# Fitting an antibody to the exposed strands of a tick protein

An exposed strand poses a double chemical problem: its backbone offers hydrogen bonds that demand precise alignment, while its side chains form an uneven surface that a binder must fit. Here that surface mixes aromatic rings, small polar groups and lysines. It belongs to the target, an 8.9 kDa family member from Rhipicephalus ticks.

Target sequence: MTKFRTYLVVLITATLFLAELSWQATPYKKGKCYFKGKFYEPGEKIYTKPCSIWSCIKTSSTHSYVFGKTCPLPAIRPGCKLSPTKEGIFPKCCPDILCP

Starting antibody Fv: VH: EVQLVESGGGLVQPGRSLRLSCTTSGFTFSDAFMSWFRQAPGKGLEWVGFITSFDNDDTAEYAAFVKGRFTISRDDSRSIAYLQMTSLKPEDTAVYYCSRVELEGFLHLYWGQGTLVTVSS VL: DILMTQTPLSLSVTPGQPASISCKSSQSLLLGGGRNGLYWYLQKPGQSPQLLIYEASNRVSGVPERFSGSGSGTDFTLKIRRVEAEDVGVYYCMQQLFFPLTFGQGTKVEIK

Backbone model:
Amino acid sequence: MTKFRTYLVVLITATLFLAELSWQATPYKKGKCYFKGKFYEPGEKIYTKPCSIWSCIKTSSTHSYVFGKTCPLPAIRPGCKLSPTKEGIFPKCCPDILCP
Amino acid sequence: EVQLVESGGGLVQPGRSLRLSCTTSGFTFSDAFMSWFRQAPGKGLEWVGFITSFDNDDTAEYAAFVKGRFTISRDDSRSIAYLQMTSLKPEDTAVYYCSRVELEGFLHLYWGQGTLVTVSS
Amino acid sequence: DILMTQTPLSLSVTPGQPASISCKSSQSLLLGGGRNGLYWYLQKPGQSPQLLIYEASNRVSGVPERFSGSGSGTDFTLKIRRVEAEDVGVYYCMQQLFFPLTFGQGTKVEIK
């Protein structure tokens, strides 16, 4: 009786604990953004390839979120083409529209 | 109870201006981000833009099609968000929705019923 | 802008049968930690849109368990385990990682 109740409690707590561990929690620090394995402060800018910028935006006292922008790719006139991605960071790295 | 009610839609000629209002209640408006969406008749949903809160300097982001023609603003004392539309085109014909951004998760959980803007000669 | 492509654009389903909707983005929607900036909406006939799934796989409170979201990166799926009459409407995926926010074309779900 006593040993059975002890094993049952241990099994129930162990299964609840394993269920929590199988559910990976999103990395979190109060008021910070998590982006690609690193935490950032609100207002920080992050530059990545291909030619993109990311901003950490404060949404509340406890949460901030990252949003990205990429180079605009408008419709190109016949006879025009895009250059390769240029050197530098966003927006200087954005392709030029090359027309004859 | 959270409520959002869009108003100010109607028939307008191309090239004219129109201001939409999103009247809100049931939450602390000054802390909220507000988004505008639109849907042309028989078409899909399209994001127009959003405005941040006072703590974020009321900054706004817009869809590319806006091209400086629309401005999102807010009046925190009246709990109203605005969409000022200028240089209206027939392709701006749509039902316009406002939505409150739930700040935990950045979720658009609450939407108004929409207001129809028709841009036609 | 990030292109969101839904397939199919229209789906007729016998009541009680499963439905599956694909959404593909032109760029990865990963932000790290298993999170994706991908969202699913339902617009029922004559109604405003409602959010069903956030960050690819999380149900909004009150959304029935028959709805599930999966996928990562560029490929995402919404599944309805057993379609009910109230599930009729247009389903949209939306990305909320890049400005401007962009939607898929929509998938109209009808009952046979």

Every structure and outcome here comes from computational prediction and assessment of the interface, not from measurement. Residues are numbered sequentially along each chain, without an antibody numbering scheme.

At the start, the light-chain loop CDR-L3 lies against target W54 and the stretch from F67 to T70, while CDR-L1 reaches target T26, F35 and K36. The heavy-chain loops meet target I57 through S60, H63, Y65 and F67. Each round makes a substitution in the current lead, the best design so far, and only improvements are carried forward.

## Round 1: Heavy-chain position 103

How should L to I at heavy-chain position 103 rank against the current lead? The two are level in predicted binding.

In CDR-H3, leucine rests against target T59 and S60, whereas isoleucine keeps only S60. Leucine's contact with T59 therefore seems to add little. The starting design stays.

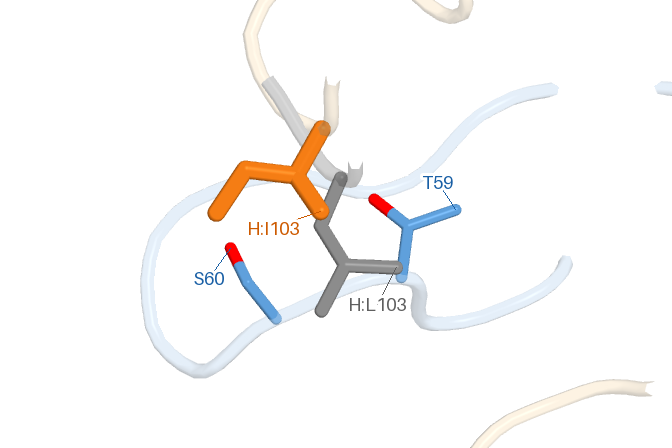
L to I at heavy-chain position 103, with the old side chain gray, the new one orange, and target T59 and S60 blue. Only one of the repeated predictions is pictured each time, with dashes for its possible hydrogen bonds; the discussion ignores those that don't recur across predictions.

## Round 2: Light-chain position 32

Would you regret ordering G to A at light-chain position 32? Not really, as predicted binding is about the same.

This CDR-L1 glycine grazes target Y34, and alanine's methyl group makes fuller contact. Elsewhere, heavy-chain E104 leaves target H63 and light-chain R35 leaves target T26, so gains and losses may cancel.

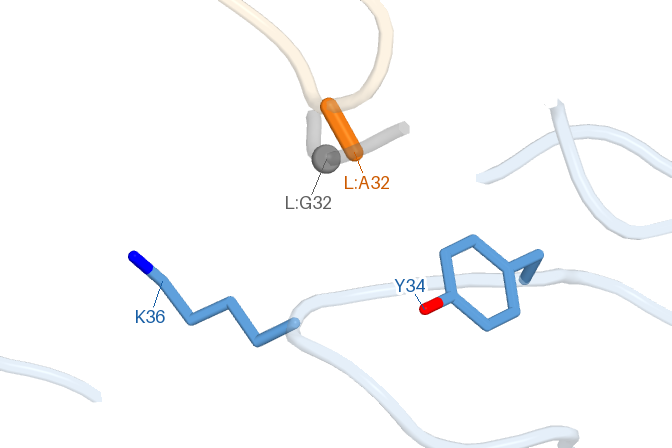
G to A at light-chain position 32, with target Y34 and K36.

## Round 3: Light-chain position 35

Does R to Q at light-chain position 35 enhance binding? No, it is predicted to reduce it.

Glutamine preserves this CDR-L1 residue's contact with target T26 and even adds a hydrogen bond to it, so the contacts do not explain the decline. An extra hydrogen bond does not guarantee a better interface.

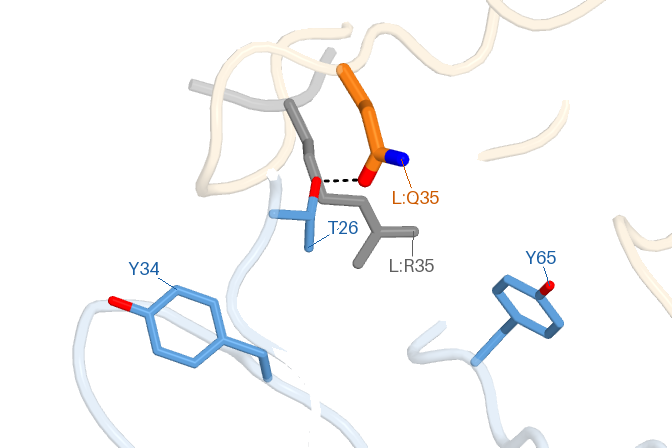
R to Q at light-chain position 35, with target T26, Y34 and Y65.

## Round 4: Light-chain position 99

Might F to M at light-chain position 99 loosen the antibody's hold? No, the modelled hold is essentially unaffected.

Methionine loses target I57 but still lies against F67 and K69, and the backbone hydrogen bond from CDR-L3 to target G68 survives. Heavy-chain F50 now meets target F67, while light-chain Y39 and Q96 replace heavy-chain G105 in hydrogen bonding to target Y65. A flexible, nonpolar side chain appears adequate here, but phenylalanine stays.

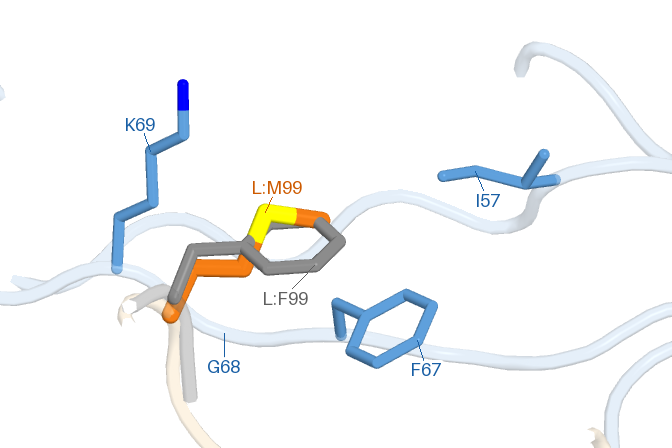
F to M at light-chain position 99, with target I57, F67, G68 and K69.

## Round 5: Light-chain position 101

Is L to F at light-chain position 101 deleterious to binding? No, it is predicted to be advantageous.

Leucine at this CDR-L3 position has no consistent contact with the target, but phenylalanine reaches target F67. The larger ring probably fills a gap beside that aromatic side chain, outweighing the lost contact between heavy-chain L103 and target T59. This variant becomes the current lead.

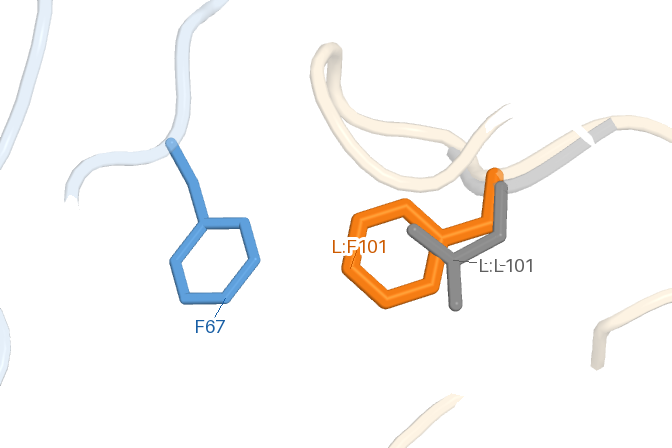
L to F at light-chain position 101, with target F67.

## Round 6: Heavy-chain position 104

Does E to N at heavy-chain position 104 make a poorer binder? No, the prediction is for an equivalent one.

Both residues sit against target H63, and asparagine adds hydrogen bonds to target S60 and H63. Polar groups must give up water to bond with each other, which may explain why the additions bring no clear gain.

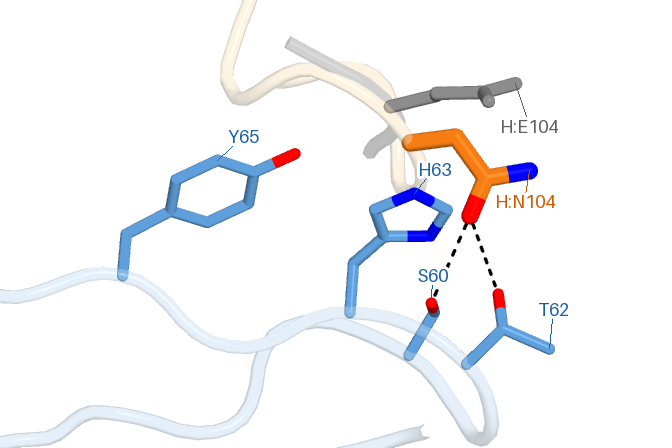
E to N at heavy-chain position 104, with target S60, T62, H63 and Y65.

## Round 7: Light-chain position 34

Where should G to D at light-chain position 34 rank? Its computed binding is level with the current lead's.

Neither residue engages the target steadily from this part of CDR-L1. Heavy-chain F106 loses a contact that it makes with target Y65 in the current lead, apparently at little cost.

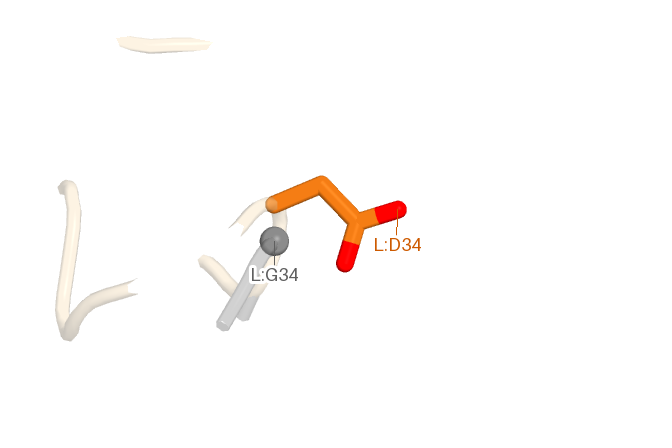
G to D at light-chain position 34, with no target residue near enough to draw.

## Round 8: Light-chain position 98

Is F to I at light-chain position 98 an order you would regret? No, it improves predicted binding.

Isoleucine touches target W54, G68 and T70 just as phenylalanine does, while neighbouring light-chain F99 loses target I57. The smaller, branched side chain may fit more comfortably, though the contacts alone do not account for the gain. The substitution joins light-chain F101 in the current lead.

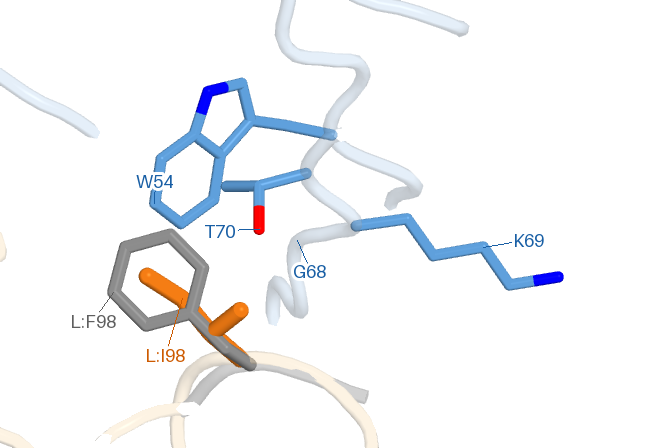
F to I at light-chain position 98, with target W54, G68, K69 and T70.

## Round 9: Light-chain position 35

Does R to Y at light-chain position 35 strengthen binding? No, modelled binding weakens.

In the current lead, arginine only brushes target T26, Y34 and Y65, and tyrosine finds no lasting contact. Since glutamine also fares worse, arginine's charge or reach may contribute something that close contacts do not capture.

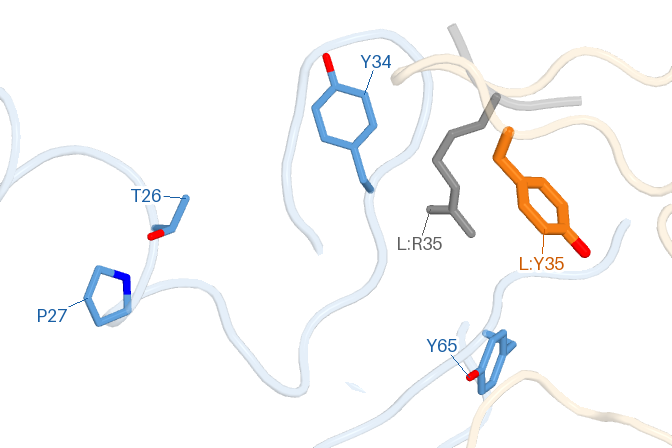
R to Y at light-chain position 35, with target T26, P27, Y34 and Y65.

## Round 10: Light-chain position 97

Does L to I at light-chain position 97 reduce the antibody's hold? Yes, the predicted hold is reduced.

The backbone hydrogen bond with target G68 remains, but the contact with target W54 disappears. Isoleucine branches closer to the backbone than leucine does, which probably leaves it less well placed to meet the tryptophan ring.

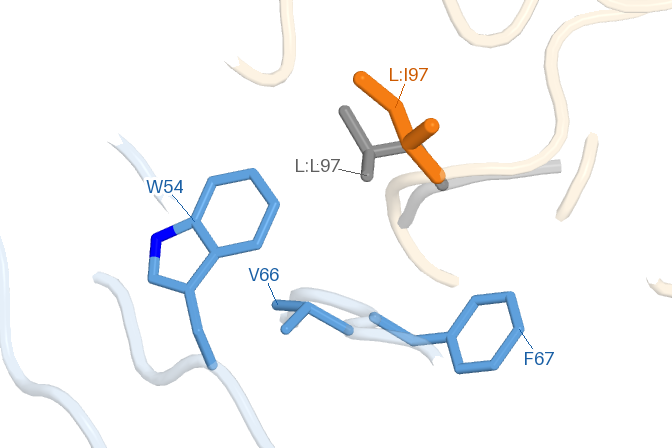
L to I at light-chain position 97, with target W54, V66 and F67.

## Round 11: Heavy-chain position 56

Is N to H at heavy-chain position 56 harmful to binding? Yes, it is predicted to be severely so.

This CDR-H2 asparagine hydrogen bonds to the backbone of target K58. Histidine does too, and also leans against that lysine. Its ring may be awkward to accommodate, but the contacts give no clear reason for so large a loss.

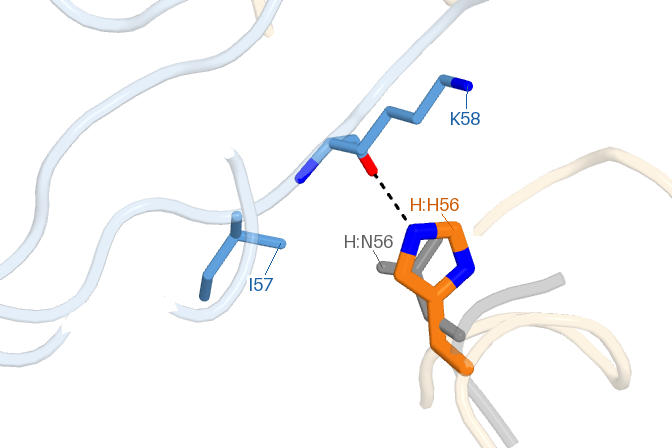
N to H at heavy-chain position 56, with target I57 and K58.

## Round 12: Light-chain position 97

Does L to W at light-chain position 97 give a poorer binder than the current lead? Yes, a far poorer one is expected.

Leucine fits against target W54 while its backbone bonds to target G68. With tryptophan, the predicted arrangement is too uncertain for contacts to be assigned. Excess bulk is a plausible cause, though only an inference.

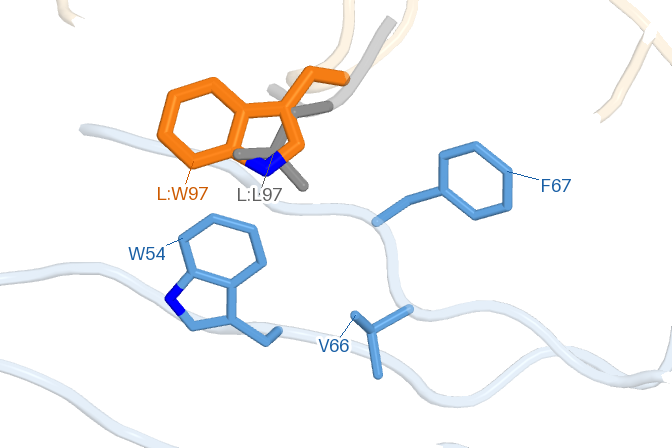
L to W at light-chain position 97, with target W54, V66 and F67.

## Round 13: Light-chain position 99

How should F to E at light-chain position 99 rank? It falls below the current lead in predicted binding.

Glutamate retains the contacts with target F67 and K69 and the backbone bond to G68. Heavy-chain F50 gains target I57 and F67, and heavy-chain E61 also meets F67. However, heavy-chain F106 loses target T59 and F67, and heavy-chain G105 loses its bond to target Y65. Since methionine is tolerated, the likely trouble is a charge in nonpolar surroundings.

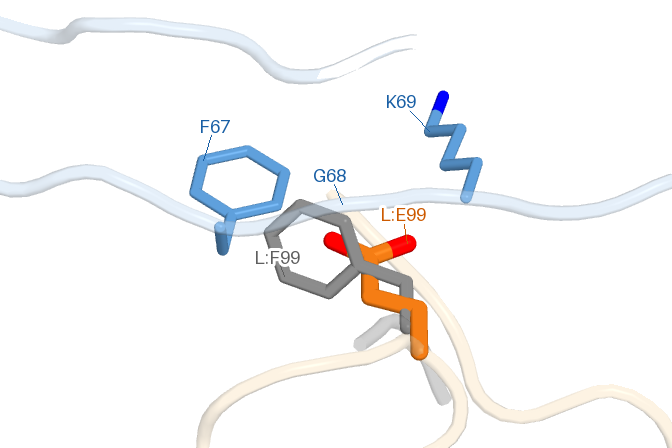
F to E at light-chain position 99, with target F67, G68 and K69.

## Round 14: Light-chain position 97

Would you be sorry to have ordered L to R at light-chain position 97? Probably, because predicted binding gets much worse.

Arginine keeps leucine's contact with target W54 and backbone bond to G68. Yet light-chain L31 loses both target F35 and its backbone bond to target K36, and heavy-chain F106 leaves target Y65. Accommodating a long, charged side chain seems to disturb neighbouring loops.

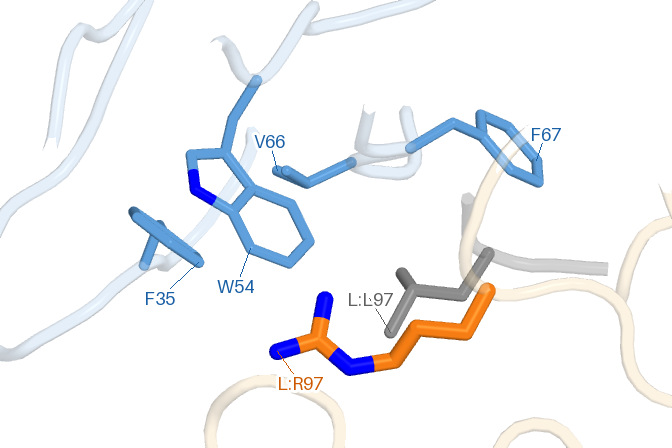
L to R at light-chain position 97, with target F35, W54, V66 and F67.

## Round 15: Light-chain position 33

Does G to P at light-chain position 33 enhance binding? No, computed binding declines.

Glycine skims target P27 and Y34, whereas proline settles against Y34. Proline also restricts the backbone, so the fuller contact may come at the expense of a loop shape that glycine allows.

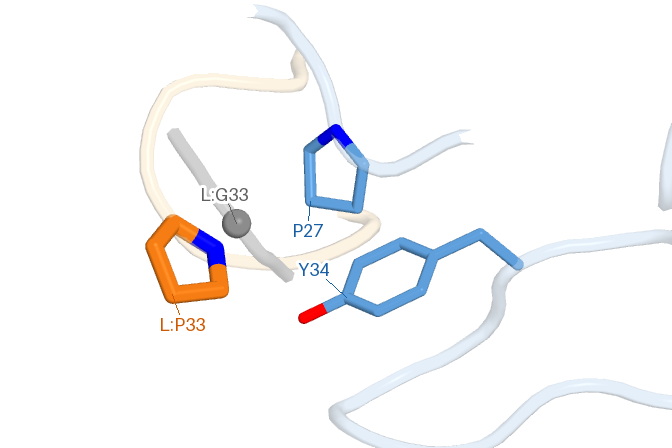
G to P at light-chain position 33, with target P27 and Y34.

## Round 16: Light-chain position 32

Might G to E at light-chain position 32 weaken the antibody's grip? Yes, the modelled grip is weaker.

Glycine lightly touches target Y34 and K36. Glutamate presses against both and hydrogen bonds to the K36 backbone, but light-chain L31 loses its own backbone bond there, and heavy-chain F106 loses target Y65. With alanine tolerated, glutamate's size or charge may be what upsets the pairing.

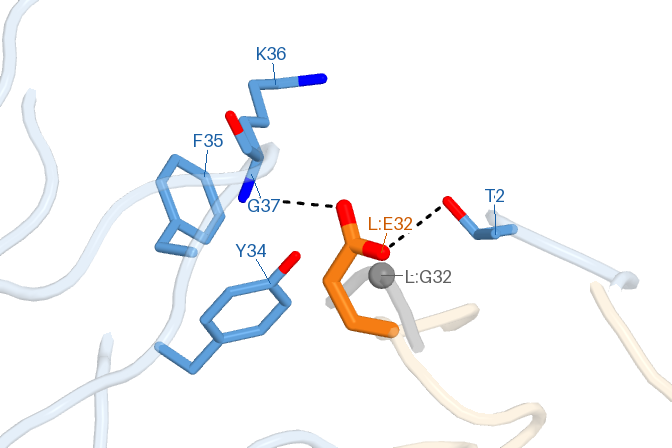
G to E at light-chain position 32, with target Y34, F35 and K36.

## Round 17: Heavy-chain position 103

Is L to S at heavy-chain position 103 deleterious to binding? No, the prediction finds it advantageous.

In the current lead, leucine makes a backbone hydrogen bond to target T59 and rests against S60. Serine keeps the bond and nestles against T59 itself. Together with the neutral isoleucine result, this suggests that these small polar target residues have little use for hydrophobic bulk. Serine is carried forward.

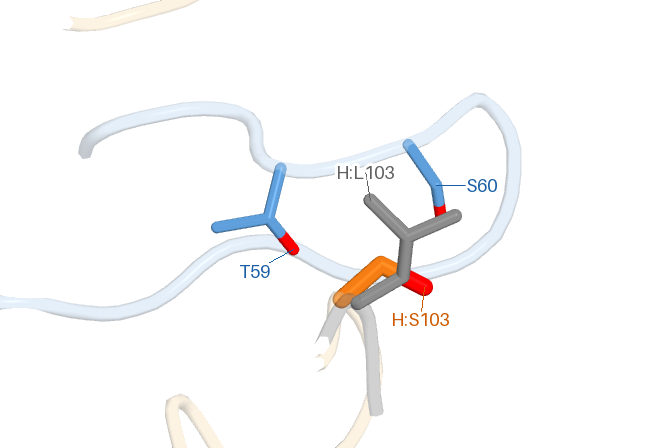
L to S at heavy-chain position 103, with target T59 and S60.

## Round 18: Light-chain position 101

Does F to I at light-chain position 101 make a poorer binder? Yes, it is predicted to be far poorer.

Isoleucine gives up phenylalanine's contact with target F67. Heavy-chain F106 also loses F67, light-chain F99 loses target K69, and the backbone bond to target Y65 passes from heavy-chain G105 to light-chain Q96. Neither leucine nor isoleucine steadily reaches the target from here, supporting the idea that the ring fills a gap.

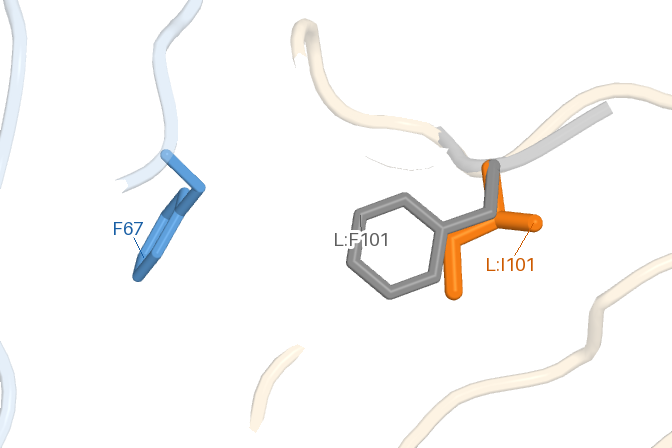
F to I at light-chain position 101, with target F67.

## What this target wants from a binder

The best design combines L to F at light-chain position 101, F to I at light-chain position 98 and L to S at heavy-chain position 103. Its predicted binding is far better than the starting design's, and its interface is modelled with confidence.

Final sequence: VH: EVQLVESGGGLVQPGRSLRLSCTTSGFTFSDAFMSWFRQAPGKGLEWVGFITSFDNDDTAEYAAFVKGRFTISRDDSRSIAYLQMTSLKPEDTAVYYCSRVESEGFLHLYWGQGTLVTVSS VL: DILMTQTPLSLSVTPGQPASISCKSSQSLLLGGGRNGLYWYLQKPGQSPQLLIYEASNRVSGVPERFSGSGSGTDFTLKIRRVEAEDVGVYYCMQQLIFPFTFGQGTKVEIK

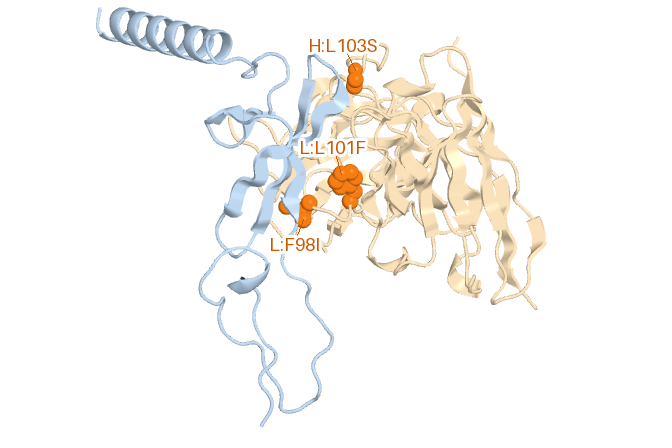
The final complex, with the target pale blue, the antibody pale orange and the side chains that differ from the start as orange spheres.

The predictions favor a closely fitted, nonpolar CDR-L3 around target W54 and F67. That means leucine at light-chain position 97, isoleucine at 98, phenylalanine at 101 and a nonpolar residue such as phenylalanine at 99. Heavy-chain F33 and F106 extend the cover across target I57, T59, Y65 and F67.

They also favor compact polar residues beside target K58 and T59, namely asparagine at heavy-chain position 56 and serine at 103. Backbone hydrogen bonds tie light-chain L97 and F99 to target G68, light-chain L31 to target K36, and heavy-chain G105 to target Y65, while heavy-chain E61 forms a salt bridge with target K69.

The predictions disfavor charge at light-chain positions 97 and 99, altered branching or extra bulk at 97, and loss of the ring at 101. They also weigh against glutamate at light-chain position 32, proline at 33, glutamine or tyrosine in place of arginine at 35, and histidine at heavy-chain position 56. Added contacts alone are a poor guide here, and the predictions favor side chains that fit while leaving the backbone pairing intact.